Side-chain swaps in a nanobody against YjbR

Our target is the YjbR protein from Thermomonosporaceae: MVSDRRVGYLEALERELDTRGLVARVVRTRSGPAFLRVVNPEAASLAEDVTCAPVPETADHYFWWSWGERMHRVDDVGGAALKLAHVLQPLGGAGAAPGGREHSAAS

Our starting binder is a nanobody of 116 residues: QLQLVESGGGLVQAGGSMRLSCAASGSSDYYTTGWHRQAPGKQRELVAAIFFETTYLDDSVKGRFTISRDNTKNTVYLQMNSLKVEDTAVYYCARRDFFSGVEIYWGQGTQVTVSS

Predicted starting complex, target first:
């Protein structure tokens, strides 16, 4: 079953994201493969859904963005996690006062 | 074969609003639906996309456009507010299976013209 390999890749990304302060869960579906739901716990509205699927030409597996763009090769979970952290980063994120989020300028 | 029916385009004055619809037949809940646009002489660009509650908006339209869906009608909407002449383009609905990434189904496109 191809879904077992895809789950393994998603679980590896899940573990890497945890080390970066993002919360991720592998979501299993009844009618399709699993996917990874990622949220920034410091900004719950910042969330993303990631799938693992092969490209047609080579059968190499990639992580894919929710909008359908290829994200990153699955054998580099560190690189994939960095892209997700960048997208889910609320420009700031120092431990601000309750209810606030710090907006940081790009430097 | 998945078929997409776009509607809602036309002529509108700058500052006005318009809503585009993309209805699909025979699809599962695991589609990503995107709106792309192509202005004369330019490449087609992704403007907005939606998968379940997860949305994407290009920076050029953030704060002015919103994307939403009605699962009971299998329809995705692009609400366009504060329209600018620069938004003039043919708008295409596209759908793809979130899991496969292989098959992209395009609508025929609908013209949006923003006059000053």
């Amino acid at each position: 079953m191809v879904s077992d390999r895809r789950v393994g890749y998603l679980e590896a990304l899940e573990r890497e994201l945890d080390t970066r302060g993002l919360v991720a869960r592998v979501v299993r579906t009844r009618s399709g493969p699993a996917f990874l739901r990622v949220v920034n716990p410091e900004a719950a509205s910042l969330a993303e859904d990631v799938t693992c699927a092969p490209v047609p030409e080579t059968a190499d597996h990639y992580f894919w963005w929710s909008w359908g763009e290829r994200m990153h090769r699955v054998d580099d979970v560190g690189g994939a996690a960095l892209k997700l952290a960048h997208v889910l980063q609320p420009l700031g994120g120092a431990g601000a006062a309750p209810g606030g989020r710090e907006h940081s300028a790009a430097s | 074969q998945l078929q997409l029916v776009e509607s809602g385009g036309g002529l509108v004055q700058a500052g006005g609003s318009m809503r585009l619809s993309c209805a699909a037949s025979g699809s599962s809940d695991y589609y990503t639906t995107g709106w792309h646009r192509q202005a004369p002489g330019k490449q087609r660009e992704l403007v907005a996309a939606i998968f379940f509650e997860t949305t994407y908006l290009d920076d050029s339209v953030k704060g002015r456009f919103t994307i939403s869906r009605d699962n009971t009608k299998n329809t995705v909407y692009l609400q366009m507010n504060s329209l600018k002449v620069e938004d003039t383009a043919v708008y295409y609905c596209a759908r793809r299976d979130f899991f496969s990434g292989v098959e992209i189904y395009w609508g025929q496109g609908t013209q949006v013209t923003v006059s000053s």

The site spans target strands carrying Phe35, Asp49, Thr51 and Trp64, the loops around Pro33 and Trp67, and Arg6 in a helix. Numbering runs sequentially along each chain, without an antibody scheme. Every structure and binding outcome here is a computer prediction, not a measurement. Each candidate makes one swap in the current lead, initially our starting binder.

We begin with Arg96→Thr in CDR3, the binder's third binding loop. The arginine rests against target Gly68 and hydrogen-bonds to its backbone. In this binder, the swap is predicted to reduce binding. No reliable pose emerges, so losing the Gly68 contact is only a possible cause.

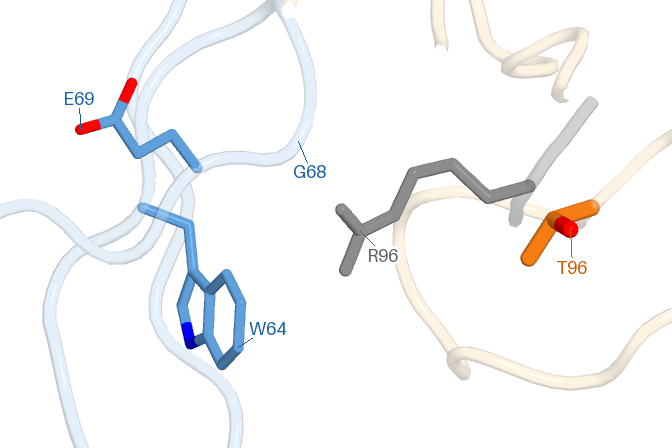
Arg96→Thr near target Trp64 and Gly68, with the old side chain gray, the new one orange and the target blue. The close-ups each come from a single predicted structure, whose polar contacts are dashed; only those that persist from model to model count as bonds in the text.

Arg96→His puts a ring at that same Gly68 contact. The predicted binding outlook is likely negative. The binder's placement is again uncertain; perhaps histidine fits poorly against this loop.

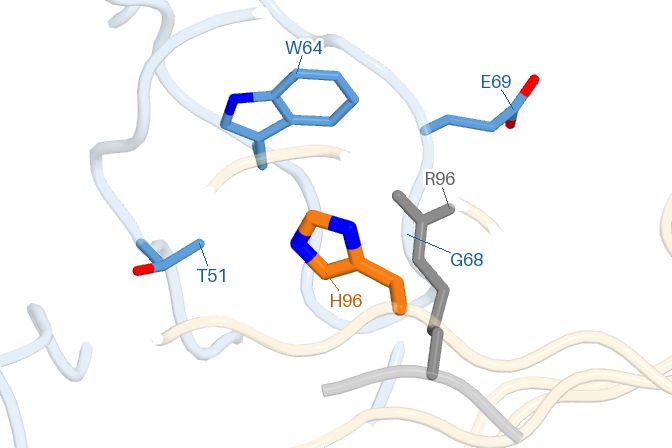
Arg96→His near target Trp64, Gly68 and Glu69.

Phe98→Ile changes a CDR3 ring that touches target Phe35, Asp49, Val50, Thr51 and Ser66. The prediction is probably a neutral change. The binder shifts, with isoleucine meeting target Pro33 and Thr51 and its backbone bonding to Arg6. Binder Phe51 picks up target Phe35 and Thr51, which may compensate. We keep Phe98.

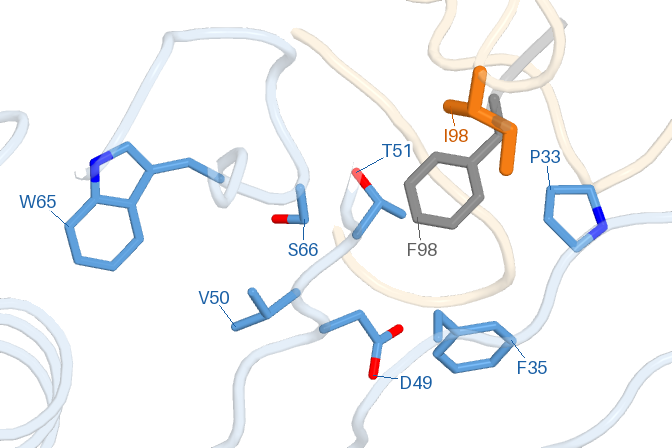
Phe98→Ile among target Pro33, Phe35 and Thr51.

In CDR2, Thr54→Phe replaces a residue that touches target Glu48 and hydrogen-bonds to Asp49. Predicted binding by this variant trails that of the current lead. Its pose is unresolved, but a bulky ring without a hydroxyl plausibly suits this acidic patch poorly.

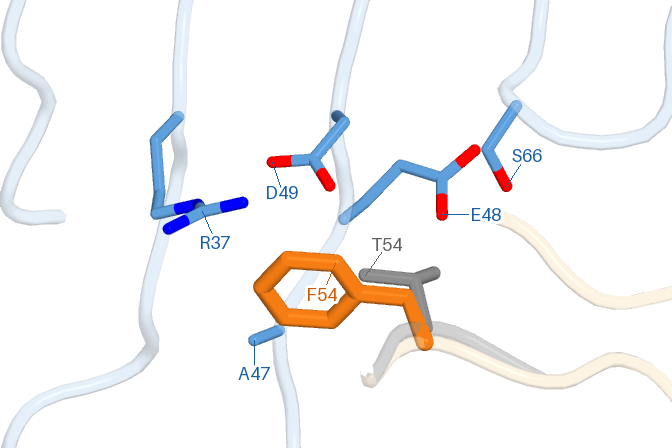
Thr54→Phe, laid onto the earlier pose, near target Glu48 and Asp49.

In CDR1, Thr32→Arg replaces a threonine that lies against target Trp67 and bonds to the Ser66 backbone. Under this swap, the interface is expected to weaken. There is no dependable pose; arginine may be too long for such a close approach.

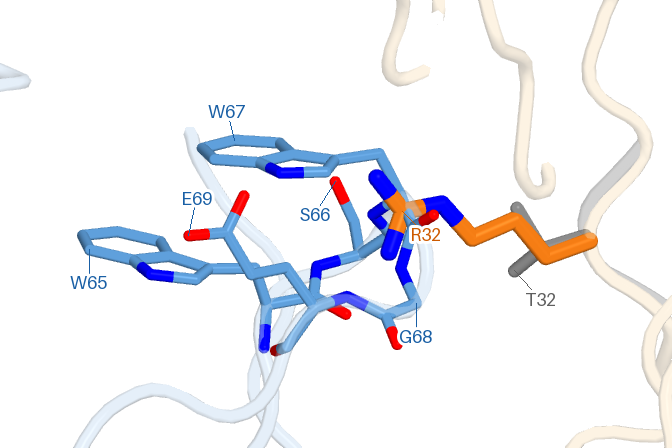
Thr32→Arg, laid onto the earlier pose, near target Ser66 and Trp67.

Back in CDR3, Ser100→Glu changes a serine that only grazes target Ala53 and Pro54. In this binder, the swap greatly boosts predicted binding, and it gives us a new current lead. The pose shifts, and the Glu100 backbone bonds to target Arg6. Binder Tyr30 gains target Gly32 and Pro33, and binder Phe51 gains Phe35, while binder Phe98 gives up Phe35, Asp49 and Ser66. The benefit may come from this overall reseating, since the new bond does not use glutamate's charge.

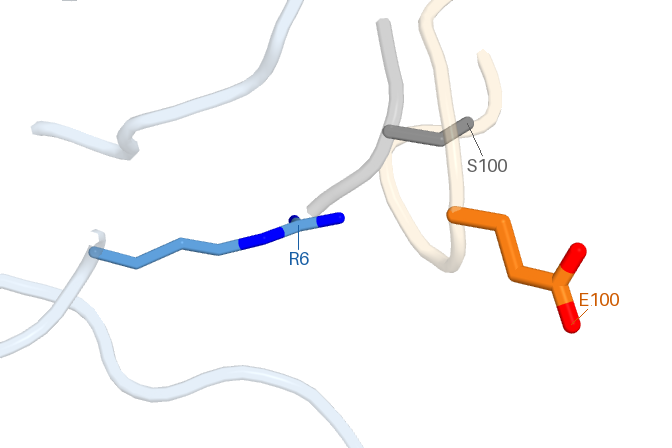
Ser100→Glu near target Arg6, with the old binder laid onto the new pose.

With Glu100 in place, Arg96→Val revisits the arginine bonded to target Gly68. The computed binding outlook is likely positive, and Val96 joins the current lead. Valine touches Gly68 without the hydrogen bond, while binder Tyr30 gains a bond to the target's Ala34 backbone. A compact nonpolar group may suit the shifted pose. Remember that threonine and histidine were tried before that shift, so we cannot compare them directly with valine.

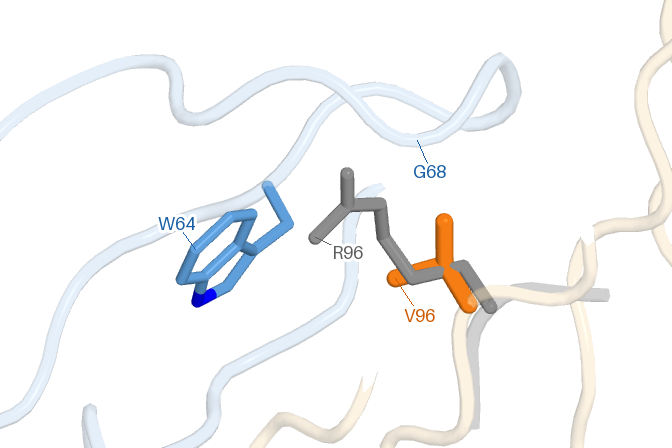
Arg96→Val near target Trp64 and Gly68.

Phe51→Pro removes a CDR2 ring spanning target Phe35, Asp49, Thr51 and Ser66. This is probably a far worse binder, by the prediction. No trustworthy pose results. Proline likely cannot cover that surface, and its constrained backbone may also distort the loop.

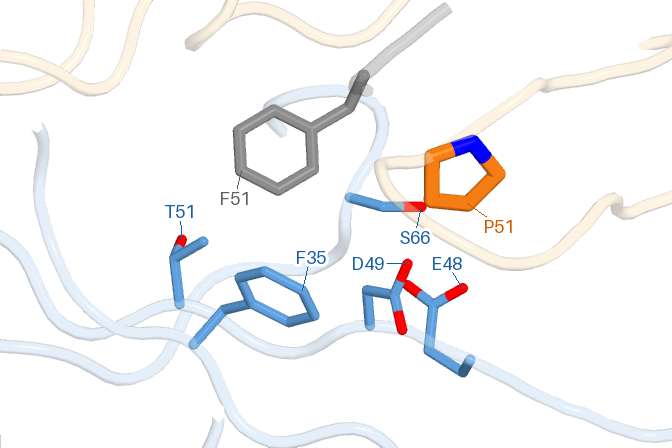
Phe51→Pro among target Phe35, Asp49, Thr51 and Ser66.

Glu100→Met removes the charge from the residue whose backbone bonds to target Arg6. Modelled binding resembles that of the current lead, which keeps Glu100. Methionine makes the same backbone bond, suggesting that a negative charge is unnecessary here.

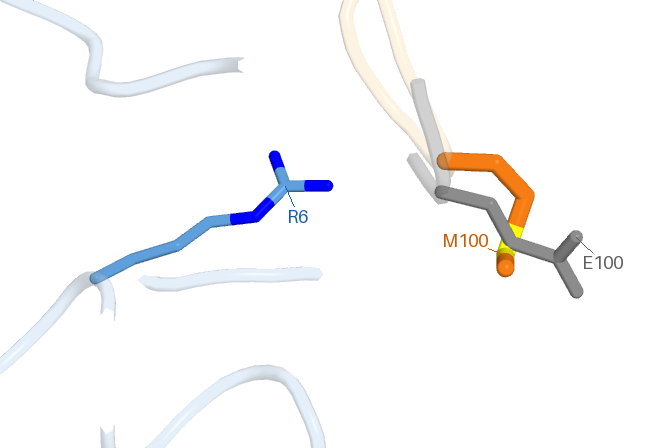
Glu100→Met beside target Arg6.

Next door, Phe99→Asp replaces a ring lying on target Ser31, Gly32 and Pro33, at a position also bonded through its backbone to Arg6. The interface is expected to become neither stronger nor weaker. Aspartate loses the packing but retains the bond, so the ring appears dispensable, though Phe99 stays.

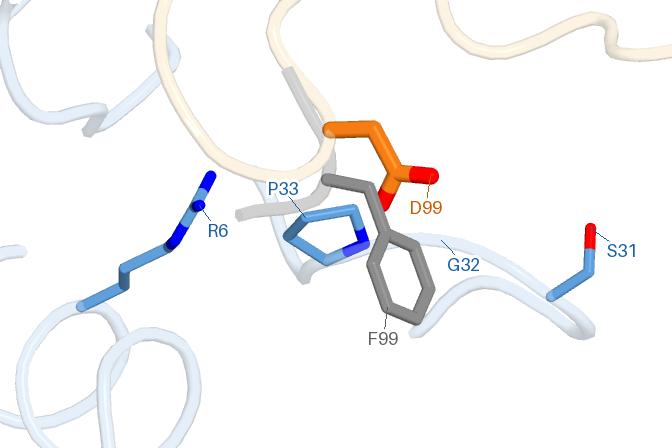
Phe99→Asp near target Arg6, Ser31, Gly32 and Pro33.

Val102→Trp enlarges a CDR3 residue that touches target Ala53 and Trp64 and pairs backbone to backbone with Pro54. In this binder, the swap leaves predicted binding about the same. Tryptophan keeps target Pro54 and Trp64 and bonds to the backbone of Gly68, which binder Thr32 stops touching. There seems to be room for bulk, but we keep valine.

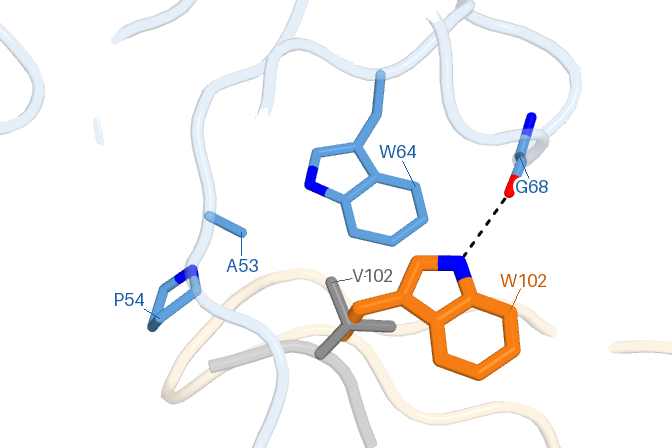
Val102→Trp among target Ala53, Pro54, Trp64 and Gly68.

Tyr30→Gly strips the side chain from a CDR1 residue that touches target Thr29 and Pro33 and bonds to the Pro33 and Ala34 backbones. The predicted outlook is likely neutral. Glycine makes no lasting contact, binder Thr32 loses target Gly68, and binder Glu100 loses its Arg6 bond. The contacts do not explain why this costs so little. Tyr30 stays.

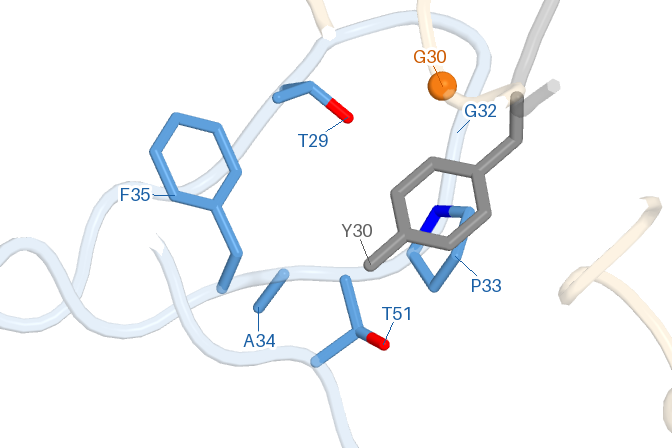
Tyr30→Gly near target Thr29, Pro33 and Ala34.

Thr32→Phe puts a ring where threonine bonds to target Ser66 and touches Trp67 and Gly68. The computation points to a much worse binder. It yields no convincing pose; as with arginine, I suspect crowding and loss of the hydroxyl.

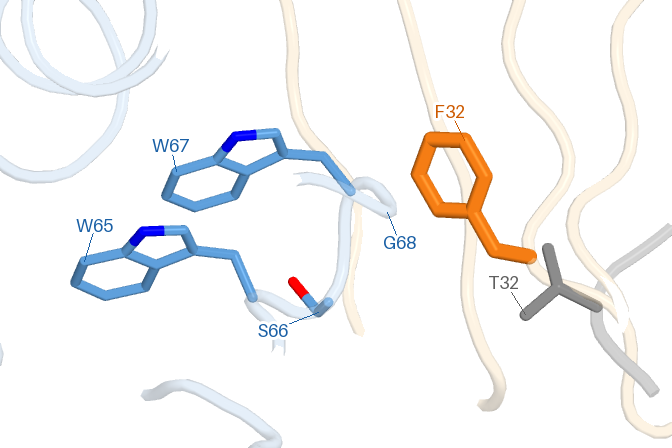
Thr32→Phe near target Ser66, Trp67 and Gly68.

Phe52→Gln changes a CDR2 ring that leans on target Phe35. Predicted binding falls behind that of the current lead. Glutamine still reaches Phe35, but a polar amide is probably a poorer partner for it than another aromatic ring.

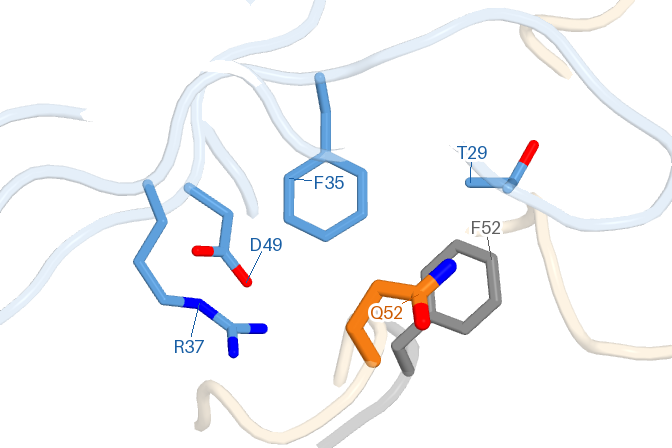
Phe52→Gln near target Phe35 and Arg37.

Phe51→Asn returns us to the ring covering target Phe35, Asp49, Thr51 and Ser66. Under this swap, the modelled interface becomes much weaker. Asparagine merely brushes Asp49 and Ser66, and binder Phe99 loses target Pro33. Taken with proline, this suggests that the position needs a broad hydrophobic face.

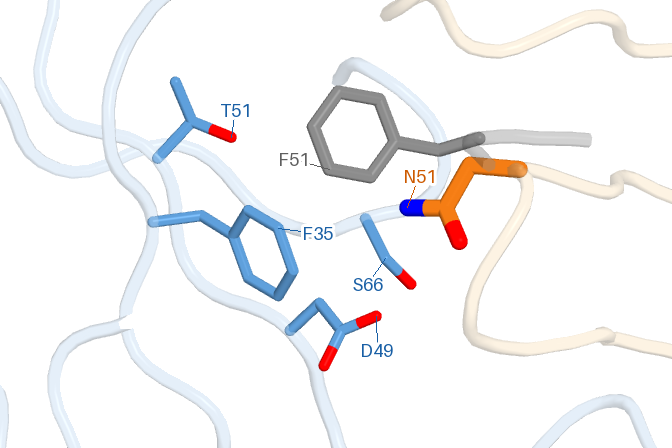
Phe51→Asn among target Phe35, Asp49, Thr51 and Ser66.

Val102→Lys brings a charge to the position beside target Ala53, Pro54 and Trp64. In this binder, it sharply reduces predicted binding. Lysine makes the same contacts as the tolerated tryptophan, so those cannot explain it. The cost may lie in shielding a charge from water near Trp64, or in binder Tyr30 losing its bond to target Ala34.

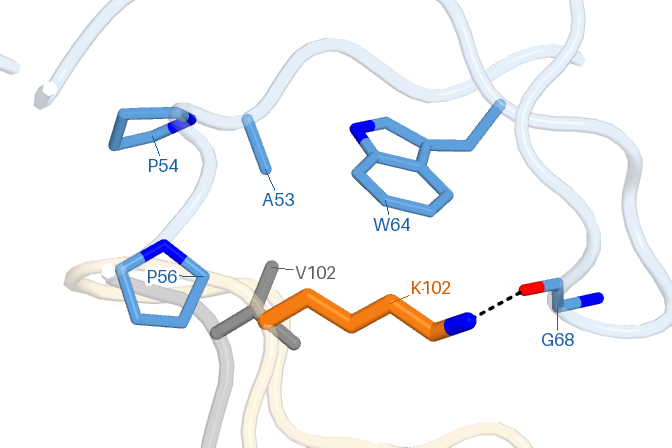
Val102→Lys among target Ala53, Pro54, Trp64 and Gly68.

Thr32→Ser removes just a methyl group from the residue facing target Ser66, Trp67 and Gly68. The computed outlook is likely negative. Serine preserves the bond to Ser66 but loses the packing against the other two, so the methyl appears to matter in its own right.

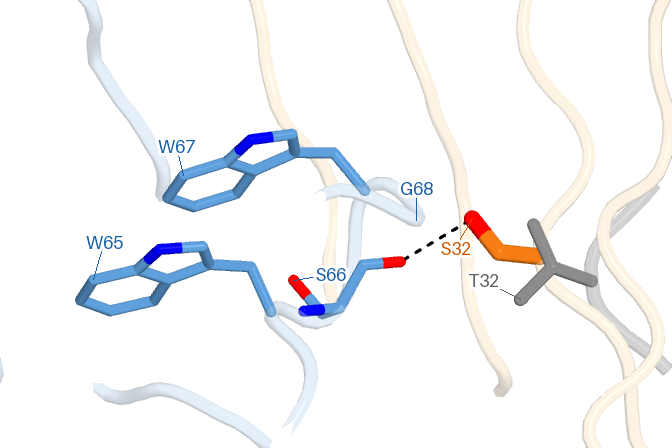
Thr32→Ser near target Ser66, Trp67 and Gly68.

Val96→Tyr enlarges the side chain resting on target Gly68. The prediction is probably a far worse binder. Tyrosine still touches Gly68, but binder Thr32 no longer does, so the ring may be crowding its neighbor away.

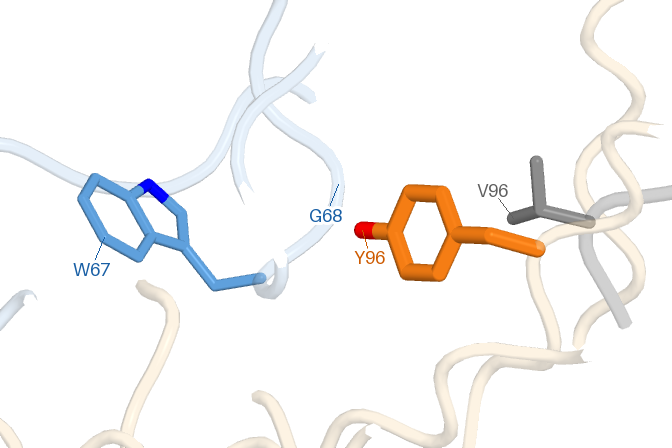
Val96→Tyr near target Trp67 and Gly68.

Ala49→Val adds two methyl groups to a CDR2 residue set against target Trp67. Predicted binding falls far short of the current lead's. Valine only skims target Ser66, and both it and binder Tyr56 lose Trp67. Even this modest bulk seems to disrupt the fit around the tryptophan.

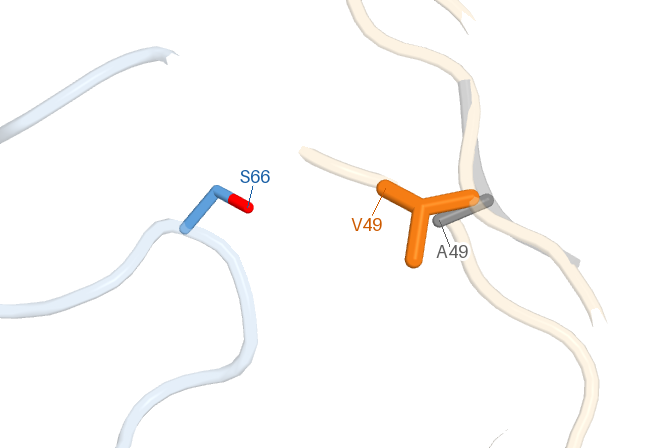
Ala49→Val near target Ser66, with the old binder laid onto the new pose.

The best design overall carries Ser100→Glu and Arg96→Val. Its interface is confidently modelled, and its predicted binding is far better than that of our starting binder.

Here is its sequence: QLQLVESGGGLVQAGGSMRLSCAASGSSDYYTTGWHRQAPGKQRELVAAIFFETTYLDDSVKGRFTISRDNTKNTVYLQMNSLKVEDTAVYYCARVDFFEGVEIYWGQGTQVTVSS

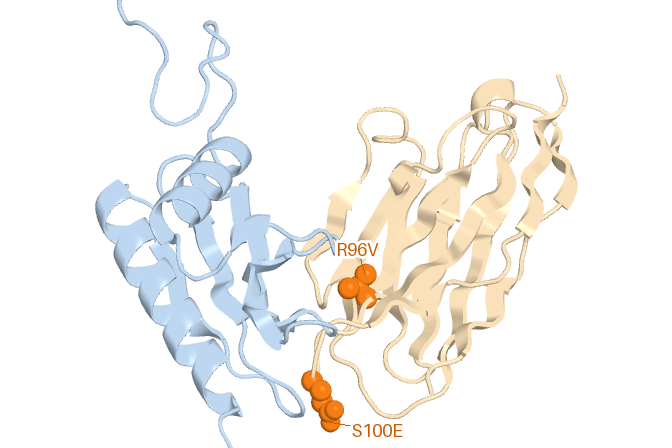
The final complex, with the target pale blue, the binder pale orange, and the Val96 and Glu100 side chains as orange spheres.

So what does this target want? The predictions favor aromatic rings at binder positions 51 and 52 against target Phe35, with Phe51 especially important, and a small hydrogen-bonding residue, Thr54, facing target Asp49. Around the target's Ser66 to Gly68 loop they favor a close fit from the binder: Thr32 with both hydroxyl and methyl, a tiny Ala49 and, in the final pose, a compact Val96. Binder Leu46 and Tyr56 also flank target Trp67, though neither was varied.

In CDR3, they favor a pose with the backbone of residues 98 to 100 bonded to target Arg6. Side chains there seem freer, with glutamate or methionine serving equally at 100, while position 102 accepts valine or tryptophan. They argue against extra bulk at binder positions 32, 49 and 54, a ring at 96, lysine at 102, and giving up either phenylalanine in CDR2.